The starting design is a nanobody that sits against the acyl-coenzyme A thioesterase THEM4 from Candidatus Cloacimonadota, using CDR2, CDR3 and parts of CDR1 and the framework.

Target: MENKEYQKCFVCGKENPIGLKVDFSLDDSGNATAKLMIASDYEGYPGVVHGGIISTLLDEAMAKAVFALGKAAFTANMSLKYRRQLSSNTPVTLEGRITTDRGRFIKTAATIFDDDGIYAEAEALFVLPRK

Starting nanobody: QVQLQESGGGLVQAGGSLRLSCAASGSGFIVLIMGWYRQAPGKQRELLASIASDGFTLYADSVKDRFTISRDNAKNTVYLQINSLKPEDTAVYYCNSFMLDADGDSYLYWGQGTQVTVSS

Predicted complex (target, then binder):
């Protein structure tokens, strides 16, 4: 049985009743990936996924890419571009990757997309615990 | 001083299983993440699975159906159960650990590796 605290994580916890329940893994390129549909419970406008939920997903994808380096780090800043409105219950792929690893400072990027293109993308700077 | 001690490797027939262990020893540190990697001759080292102190796990797609990572936080020990082994799983398996020292500085330590050989 997995740790109860892990199961309550808002993005990936399996036992969080309001959680997004995203299941990340690593692809052959070392990118953190997940496939998901976002339920209507997470809408901002009728039929449309809240932009804040999209930003949470992108941040977590990038955090999982950093975790795949075997490191723990904090998001220092993040910028997002919203390209297309994402309807609820739309199958999408979420991908996070490392763009630059400079030891204590790690640059990342993430995309949420389907076969027709990109819904949103983000870049972020992650910082390891102090030195 | 921090040391990572890997064990559990060996020779096994295709279809078999092994349980790898990696213990972090020493004092004055907090273990945040432990992970398992492998490197076959002539190939790059690849992440197989990692686990955080809070229980979060991340698996490579290529092994998630056959490999299971687990931990014992009280012993600072991580385990990798590797099932349904194939000859292409033959490699040196490495443990690593991301830790904080008493001053809050972060370090990534690697083990020496343990050989896994899968015969057909």
């Amino acid at each position: 049985m997995e740790n109860k605290e892990y199961q309550k994580c808002f993005v990936c916890g399996k036992e969080n009743p309001i959680g997004l329940k995203v299941d990340f893994s690593l692809d052959d390129s070392g990118n953190a990936t997940a496939k998901l549909m976002i339920a209507s419970d997470y809408e901002g406008y009728p039929g449309v996924v809240h932009g804040g939920i999209i930003s949470t997903l992108l941040d977590e994808a990038m955090a999982k890419a950093v975790f795949a380096l075997g490191k723990a780090a904090f998001t220092a800043n993040m910028s997002l571009k919203y390209r297309r409105q994402l309807s609820s219950n739309t199958p999408v792929t979420l991908e996070g990757r490392i763009t630059t690893d400079r030891g204590r400072f790690i640059k990342t990027a993430a995309t949420i997309f389907d076969d027709d293109g990109i819904y949103a993308e983000a870049e972020a700077l992650f910082v390891l615990p102090r030195k | 001083q921090v040391q990572l001690q890997e064990s559990g490797g060996g020779l096994v027939q295709a279809g078999g299983s092994l349980r790898l262990s990696c213990a972090a020893s020493g004092s004055g540190f907090i273990v945040l993440i432990m992970g398992w990697y492998r490197q076959a001759p002539g190939k790059q080292r690849e992440l197989l699975a990692s686990i955080a102190s809070d229980g979060f796990t991340l698996y490579a797609d290529s092994v998630k159906d056959r490999f299971t990572i687990s931990r014992d936080n009280a012993k600072n020990t991580v385990y990798l159960q590797i099932n349904s082994l194939k000859p292409e799983d033959t490699a040196v398996y490495y443990c690593n650990s991301f830790m904080l020292d008493a001053d809050g500085d972060s370090y990534l330590y690697w083990g020496q590796g343990t050989q896994v050989t899968v015969s057909s």

Numbering runs sequentially along each chain, with no antibody scheme. The binder's I33, S50, A52, F56 and L58 gather around F67 on a target helix, while its Y59 and D61 hydrogen-bond to the target strand at S25 and L26. In CDR3, F98 lies across the target's G70–A72 loop and reaches its tail, where binder L100 and D105 also rest. Every structure here is modelled, and every verdict on binding is a prediction from that model, not a measurement.

Under M to R at position 99 and D to E at position 103, predicted binding is better. Neither CDR3 residue holds a steady contact before or after. Elsewhere, binder Y37 gains a hydrogen bond to the target's G70 backbone and binder L108 settles against target K71, so the benefit may be indirect. Both mutations are carried forward in the incumbent, the best design so far.

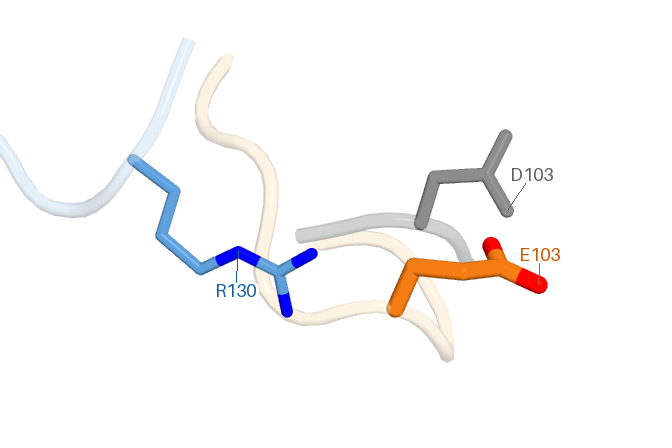
D to E at position 103 with target R130; in the close-ups, old side chains are gray, new ones orange and target residues blue. Only one of the repeated predictions is pictured each time, with dashes for its possible hydrogen bonds; a bond that most other predictions lack is treated as absent in the text.

For Y to R at position 107, the computed call is unfavorable. Neither side chain engages the target steadily, but binder F98 loses target G70 and binder L108 loses target K71. The tyrosine may help hold CDR3 in shape, or arginine may sit poorly near the target's basic tail.

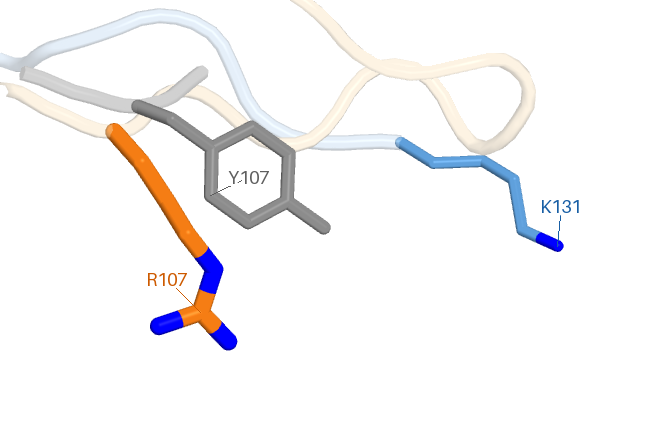
Y to R at position 107, with target K131.

Engineered into the incumbent, N to Y at position 96 sharply loosens predicted binding. The asparagine, at the base of CDR3, only grazes target L69 and G70, and the mutant has no reliable placement. There is probably too little room for a ring.

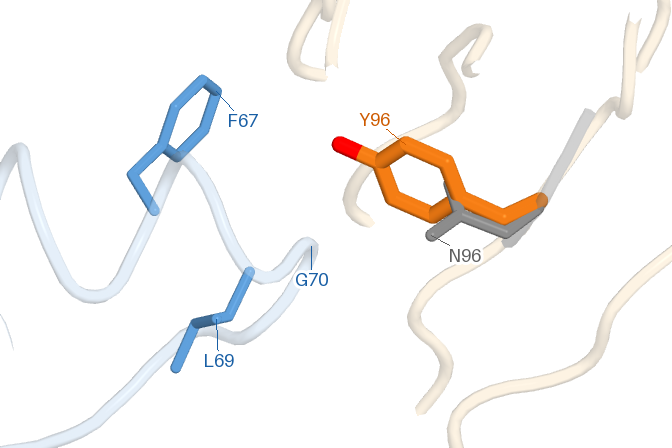
N to Y at position 96, overlaid on the earlier pose, with target F67, L69 and G70.

Under A to L at position 52, predicted binding is far worse. This CDR2 alanine lies directly against target F67, and with leucine the model cannot settle on a complex. A methyl group seems to fill the available space already.

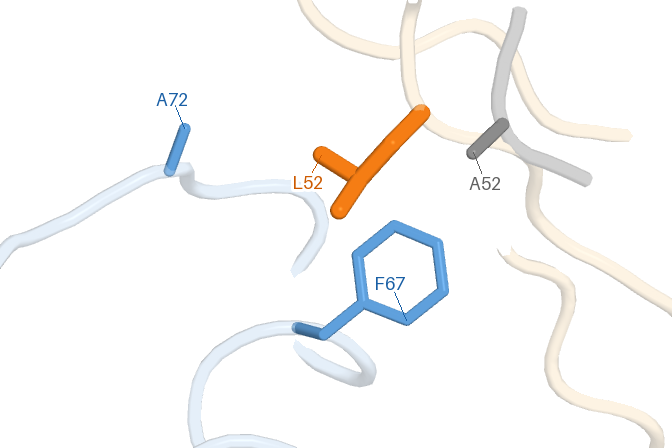
A to L at position 52, with target F67 and A72.

The computed call on I to W at position 51 is strongly unfavorable. The isoleucine skims target F67, and tryptophan adds only glancing contact with target N3 and E5. That hardly explains the loss; the bulky ring may disturb the packing that supports CDR2.

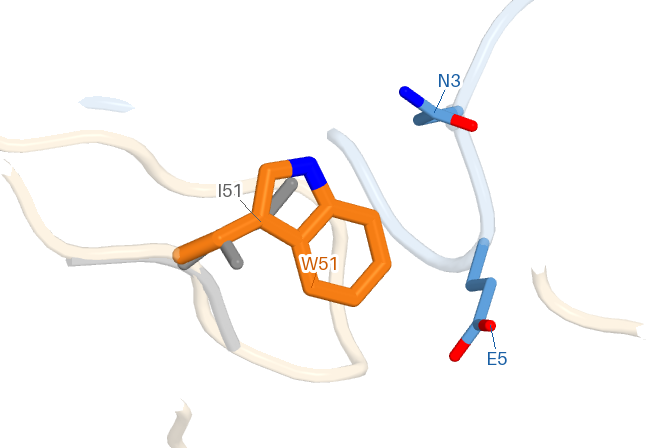
I to W at position 51, with target N3 and E5.

Together, I to V at position 33 and D to N at position 54 loosen predicted binding. In CDR1, the shorter valine keeps target F67 but trades K71 and A72 for G70. In CDR2, N54 gains packing and a backbone hydrogen bond with target Y6. Binder F98 picks up target P129 but loses G70, and binder L58 loses target L26. I suspect the valine, though the two mutations are not separated.

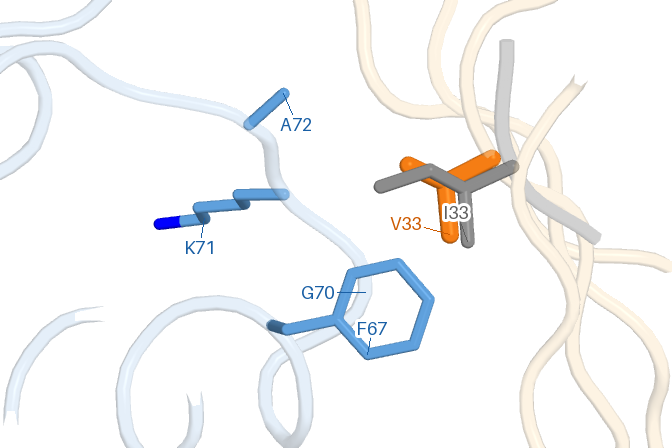
I to V at position 33, with target F67, G70, K71 and A72.

Under D to Y at position 54, predicted binding is better. The aspartate only brushes target E5, Y6 and Q7, whereas tyrosine packs on Y6 and hydrogen-bonds to it, backbone to backbone. Binder D105 and S106 also gain target R130 and P129, respectively. Adding an aromatic surface and removing a negative charge near E5 could both help. This mutant becomes the incumbent.

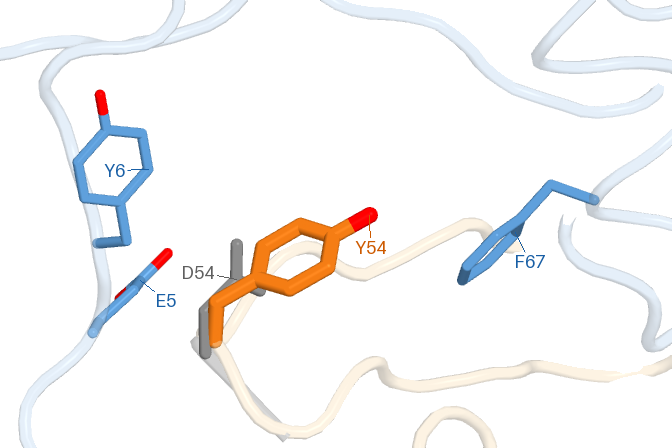
D to Y at position 54, with target E5, Y6 and F67.

For S to D at position 53, the computed call is neutral. Neither residue has a lasting target contact, which fits a tolerant spot in CDR2. The incumbent keeps its serine.

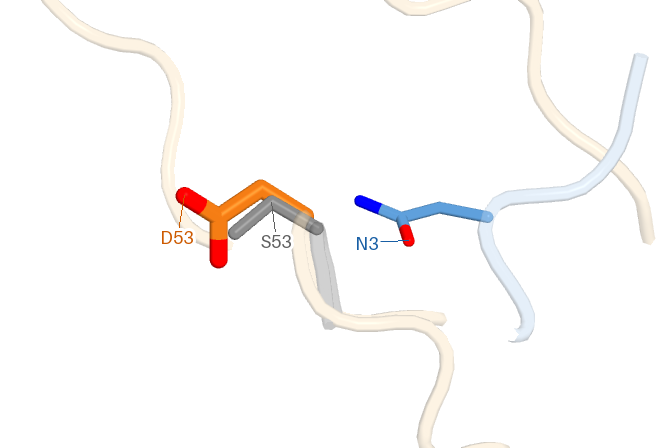
S to D at position 53, with target N3.

Introduced together, Y to D at position 54 and F to Y at position 98 greatly loosen predicted binding. Restoring the aspartate gives up the hold on target Y6, a change already seen to matter. Binder Y98 hydrogen-bonds to the target's A72 backbone but leaves G70, and binder S106 comes off target P129. The new bond evidently does not compensate.

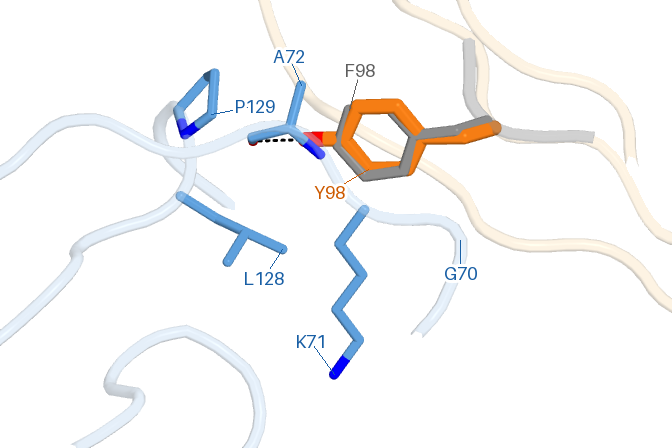
F to Y at position 98, with target G70, K71, A72, L128 and P129.

Under L to S at position 58 and D to E at position 105, predicted binding is far worse. Binder L58 bridges target F24 and S25 to F67 and A68, while binder D105 rests on target R130 and K131. No dependable pose emerges for the mutant. Replacing a central hydrophobic side chain with a small polar one is the likelier cause, but is not tested alone.

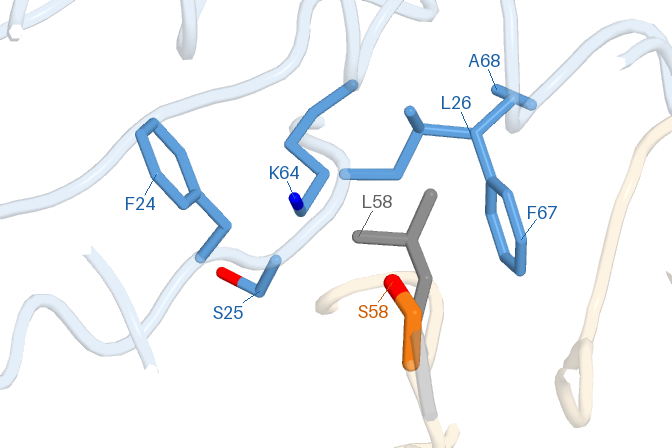
L to S at position 58, overlaid on the earlier pose, with target F24, S25, L26, K64, F67 and A68.

For S to L at position 50 with D to E at position 105, the computed call is unfavorable. The CDR2 leucine extends beyond target F67 to A68 and G70, but binder Y37 loses a hydrogen bond to the A68 backbone. The glutamate hardly reaches target R130 and K131, and binder S106 lets go of target P129. Either mutation could be shifting the fit. The milder loss does support blaming the L58 substitution for the previous collapse.

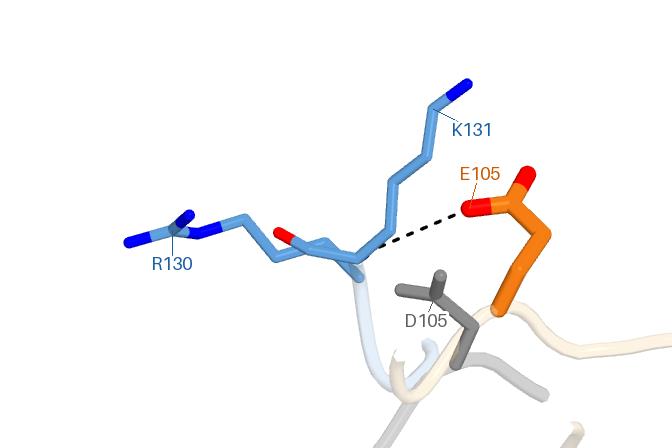
D to E at position 105, with target R130 and K131.

In combination, I to V at position 33, G to A at position 55 and Y to D at position 107 sharply loosen predicted binding. Binder V33 again swaps target K71 for G70, binder A55 gains target Y6, and position 107 still has no steady partner. Binder Y37, D105 and S106 lose contacts with target A68, R130 and P129, respectively. Positions 33 and 107 both figure in earlier losses, so the blame cannot be assigned.

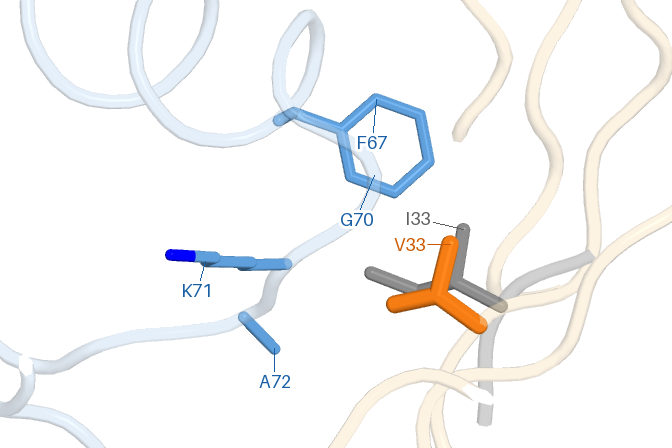
I to V at position 33, with target F67, G70, K71 and A72.

Under L to W at position 32 and Y to F at position 54, predicted binding is worse. The CDR1 tryptophan packs on target A72 and P129, where leucine only skims A72, and phenylalanine keeps the tyrosine's contacts with target Y6. The contacts offer no explanation, and either the added bulk or the missing hydroxyl could be responsible.

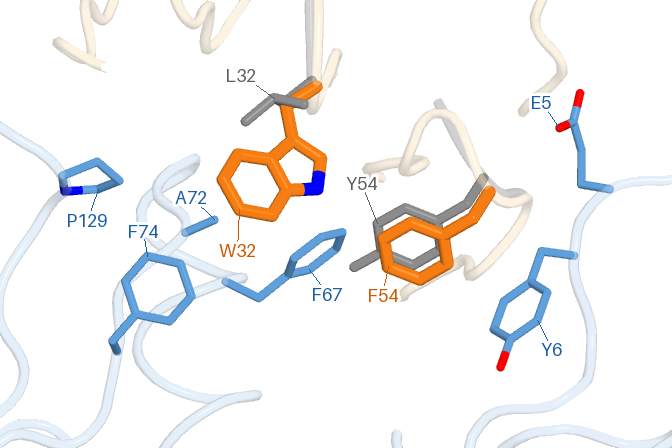
Y to F at position 54 and L to W at position 32, with target E5, Y6, F67, A72, F74 and P129.

For I to R at position 30, S to D at position 53 and Y to F at position 59, the computed call is favorable. Positions 30 in CDR1 and 53 remain without steady contacts, and binder F59 keeps the backbone hydrogen bond to target L26, which needs no hydroxyl. The source of the gain is unclear, though D53 alone made no difference. All three pass into the incumbent.

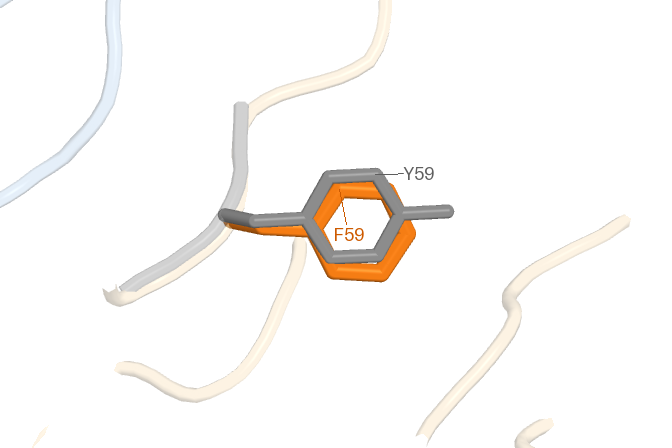
Y to F at position 59, with no target residue close enough to draw.

Engineered into the incumbent, F to A at position 56, D to R at position 105 and S to R at position 106 drastically loosen predicted binding. Binder F56 covers target Y6, K64 and F67, binder D105 now forms a salt bridge with target R130, and binder S106 hydrogen-bonds along the tail's backbone. The model cannot place the mutant with any confidence. Removing the ring and pushing positive charge toward R130 and K131 are both plausible causes.

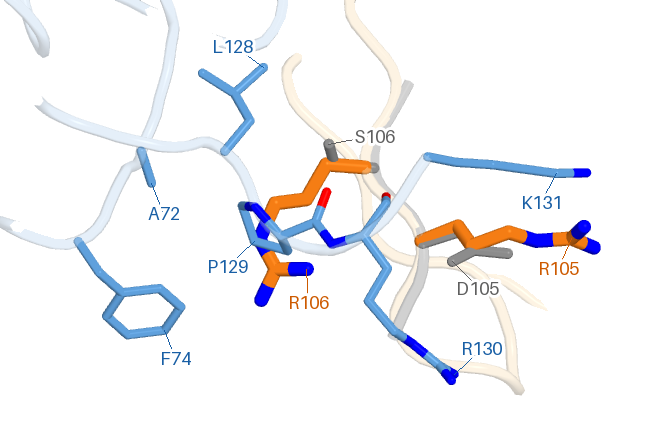
S to R at position 106 and D to R at position 105, overlaid on the earlier pose, with target A72, F74 and L128–K131.

Under S to V at position 50 and F to Y at position 98, predicted binding is far worse. Valine packs more closely on target F67, and binder I33 gains target G70, while tyrosine again exchanges G70 for a hydrogen bond to the A72 backbone. Binder Y37 and S106 lose backbone bonds to target G70 and P129, and binder D105 loses packing on target R130. The hydroxyl may reposition CDR3, but neither mutation is isolated.

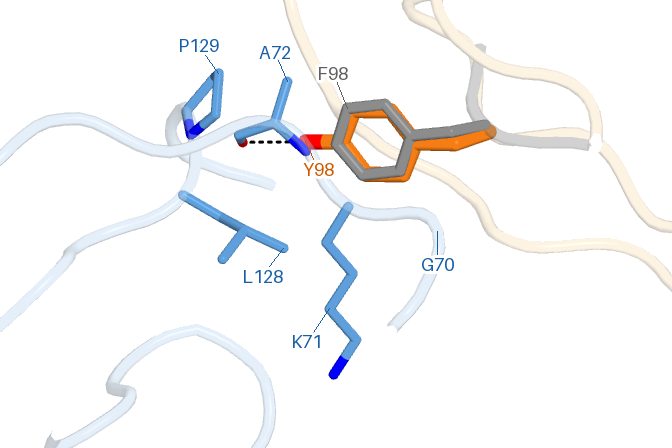
F to Y at position 98, with target G70, K71, A72, L128 and P129.

The best design overall therefore carries R30, D53, Y54, F59, R99 and E103. It has a confidently modelled interface and is predicted to bind far better than the start.

Final nanobody: QVQLQESGGGLVQAGGSLRLSCAASGSGFRVLIMGWYRQAPGKQRELLASIADYGFTLFADSVKDRFTISRDNAKNTVYLQINSLKPEDTAVYYCNSFRLDAEGDSYLYWGQGTQVTVSS

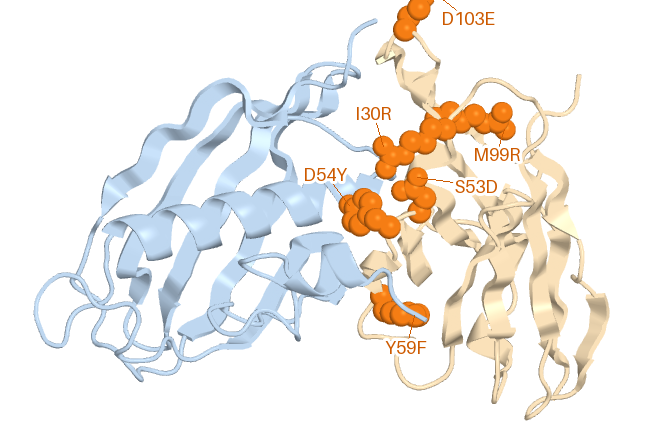
The final complex, with the target pale blue, the binder pale orange and side chains that differ from the start as orange spheres.

The predictions favor a close hydrophobic fit around target F67, made by binder I33, F56 and L58 with a small alanine at 52. Tyrosine at 54 extends this patch to target Y6 and is the only gain traced to a single mutation. Binder F59 and D61 secure the target's S25–L26 strand, largely through backbone bonds, while binder Y37 bonds to the backbone of target A68 and G70. In CDR3, the models prefer phenylalanine at 98 over the target's G70–A72 loop, leucine at 108 against K71, and aspartate at 105 with serine at 106 along the basic tail.

They disfavor bulk at binder positions 51, 52 and 96, and replacing Y107, even though it makes no steady contact. With less certainty, because these mutations come in groups, they also argue against enlarging 32 or 50, shrinking 33, 56 or 58, adding a hydroxyl at 98, lengthening 105, and facing the target's tail with arginines.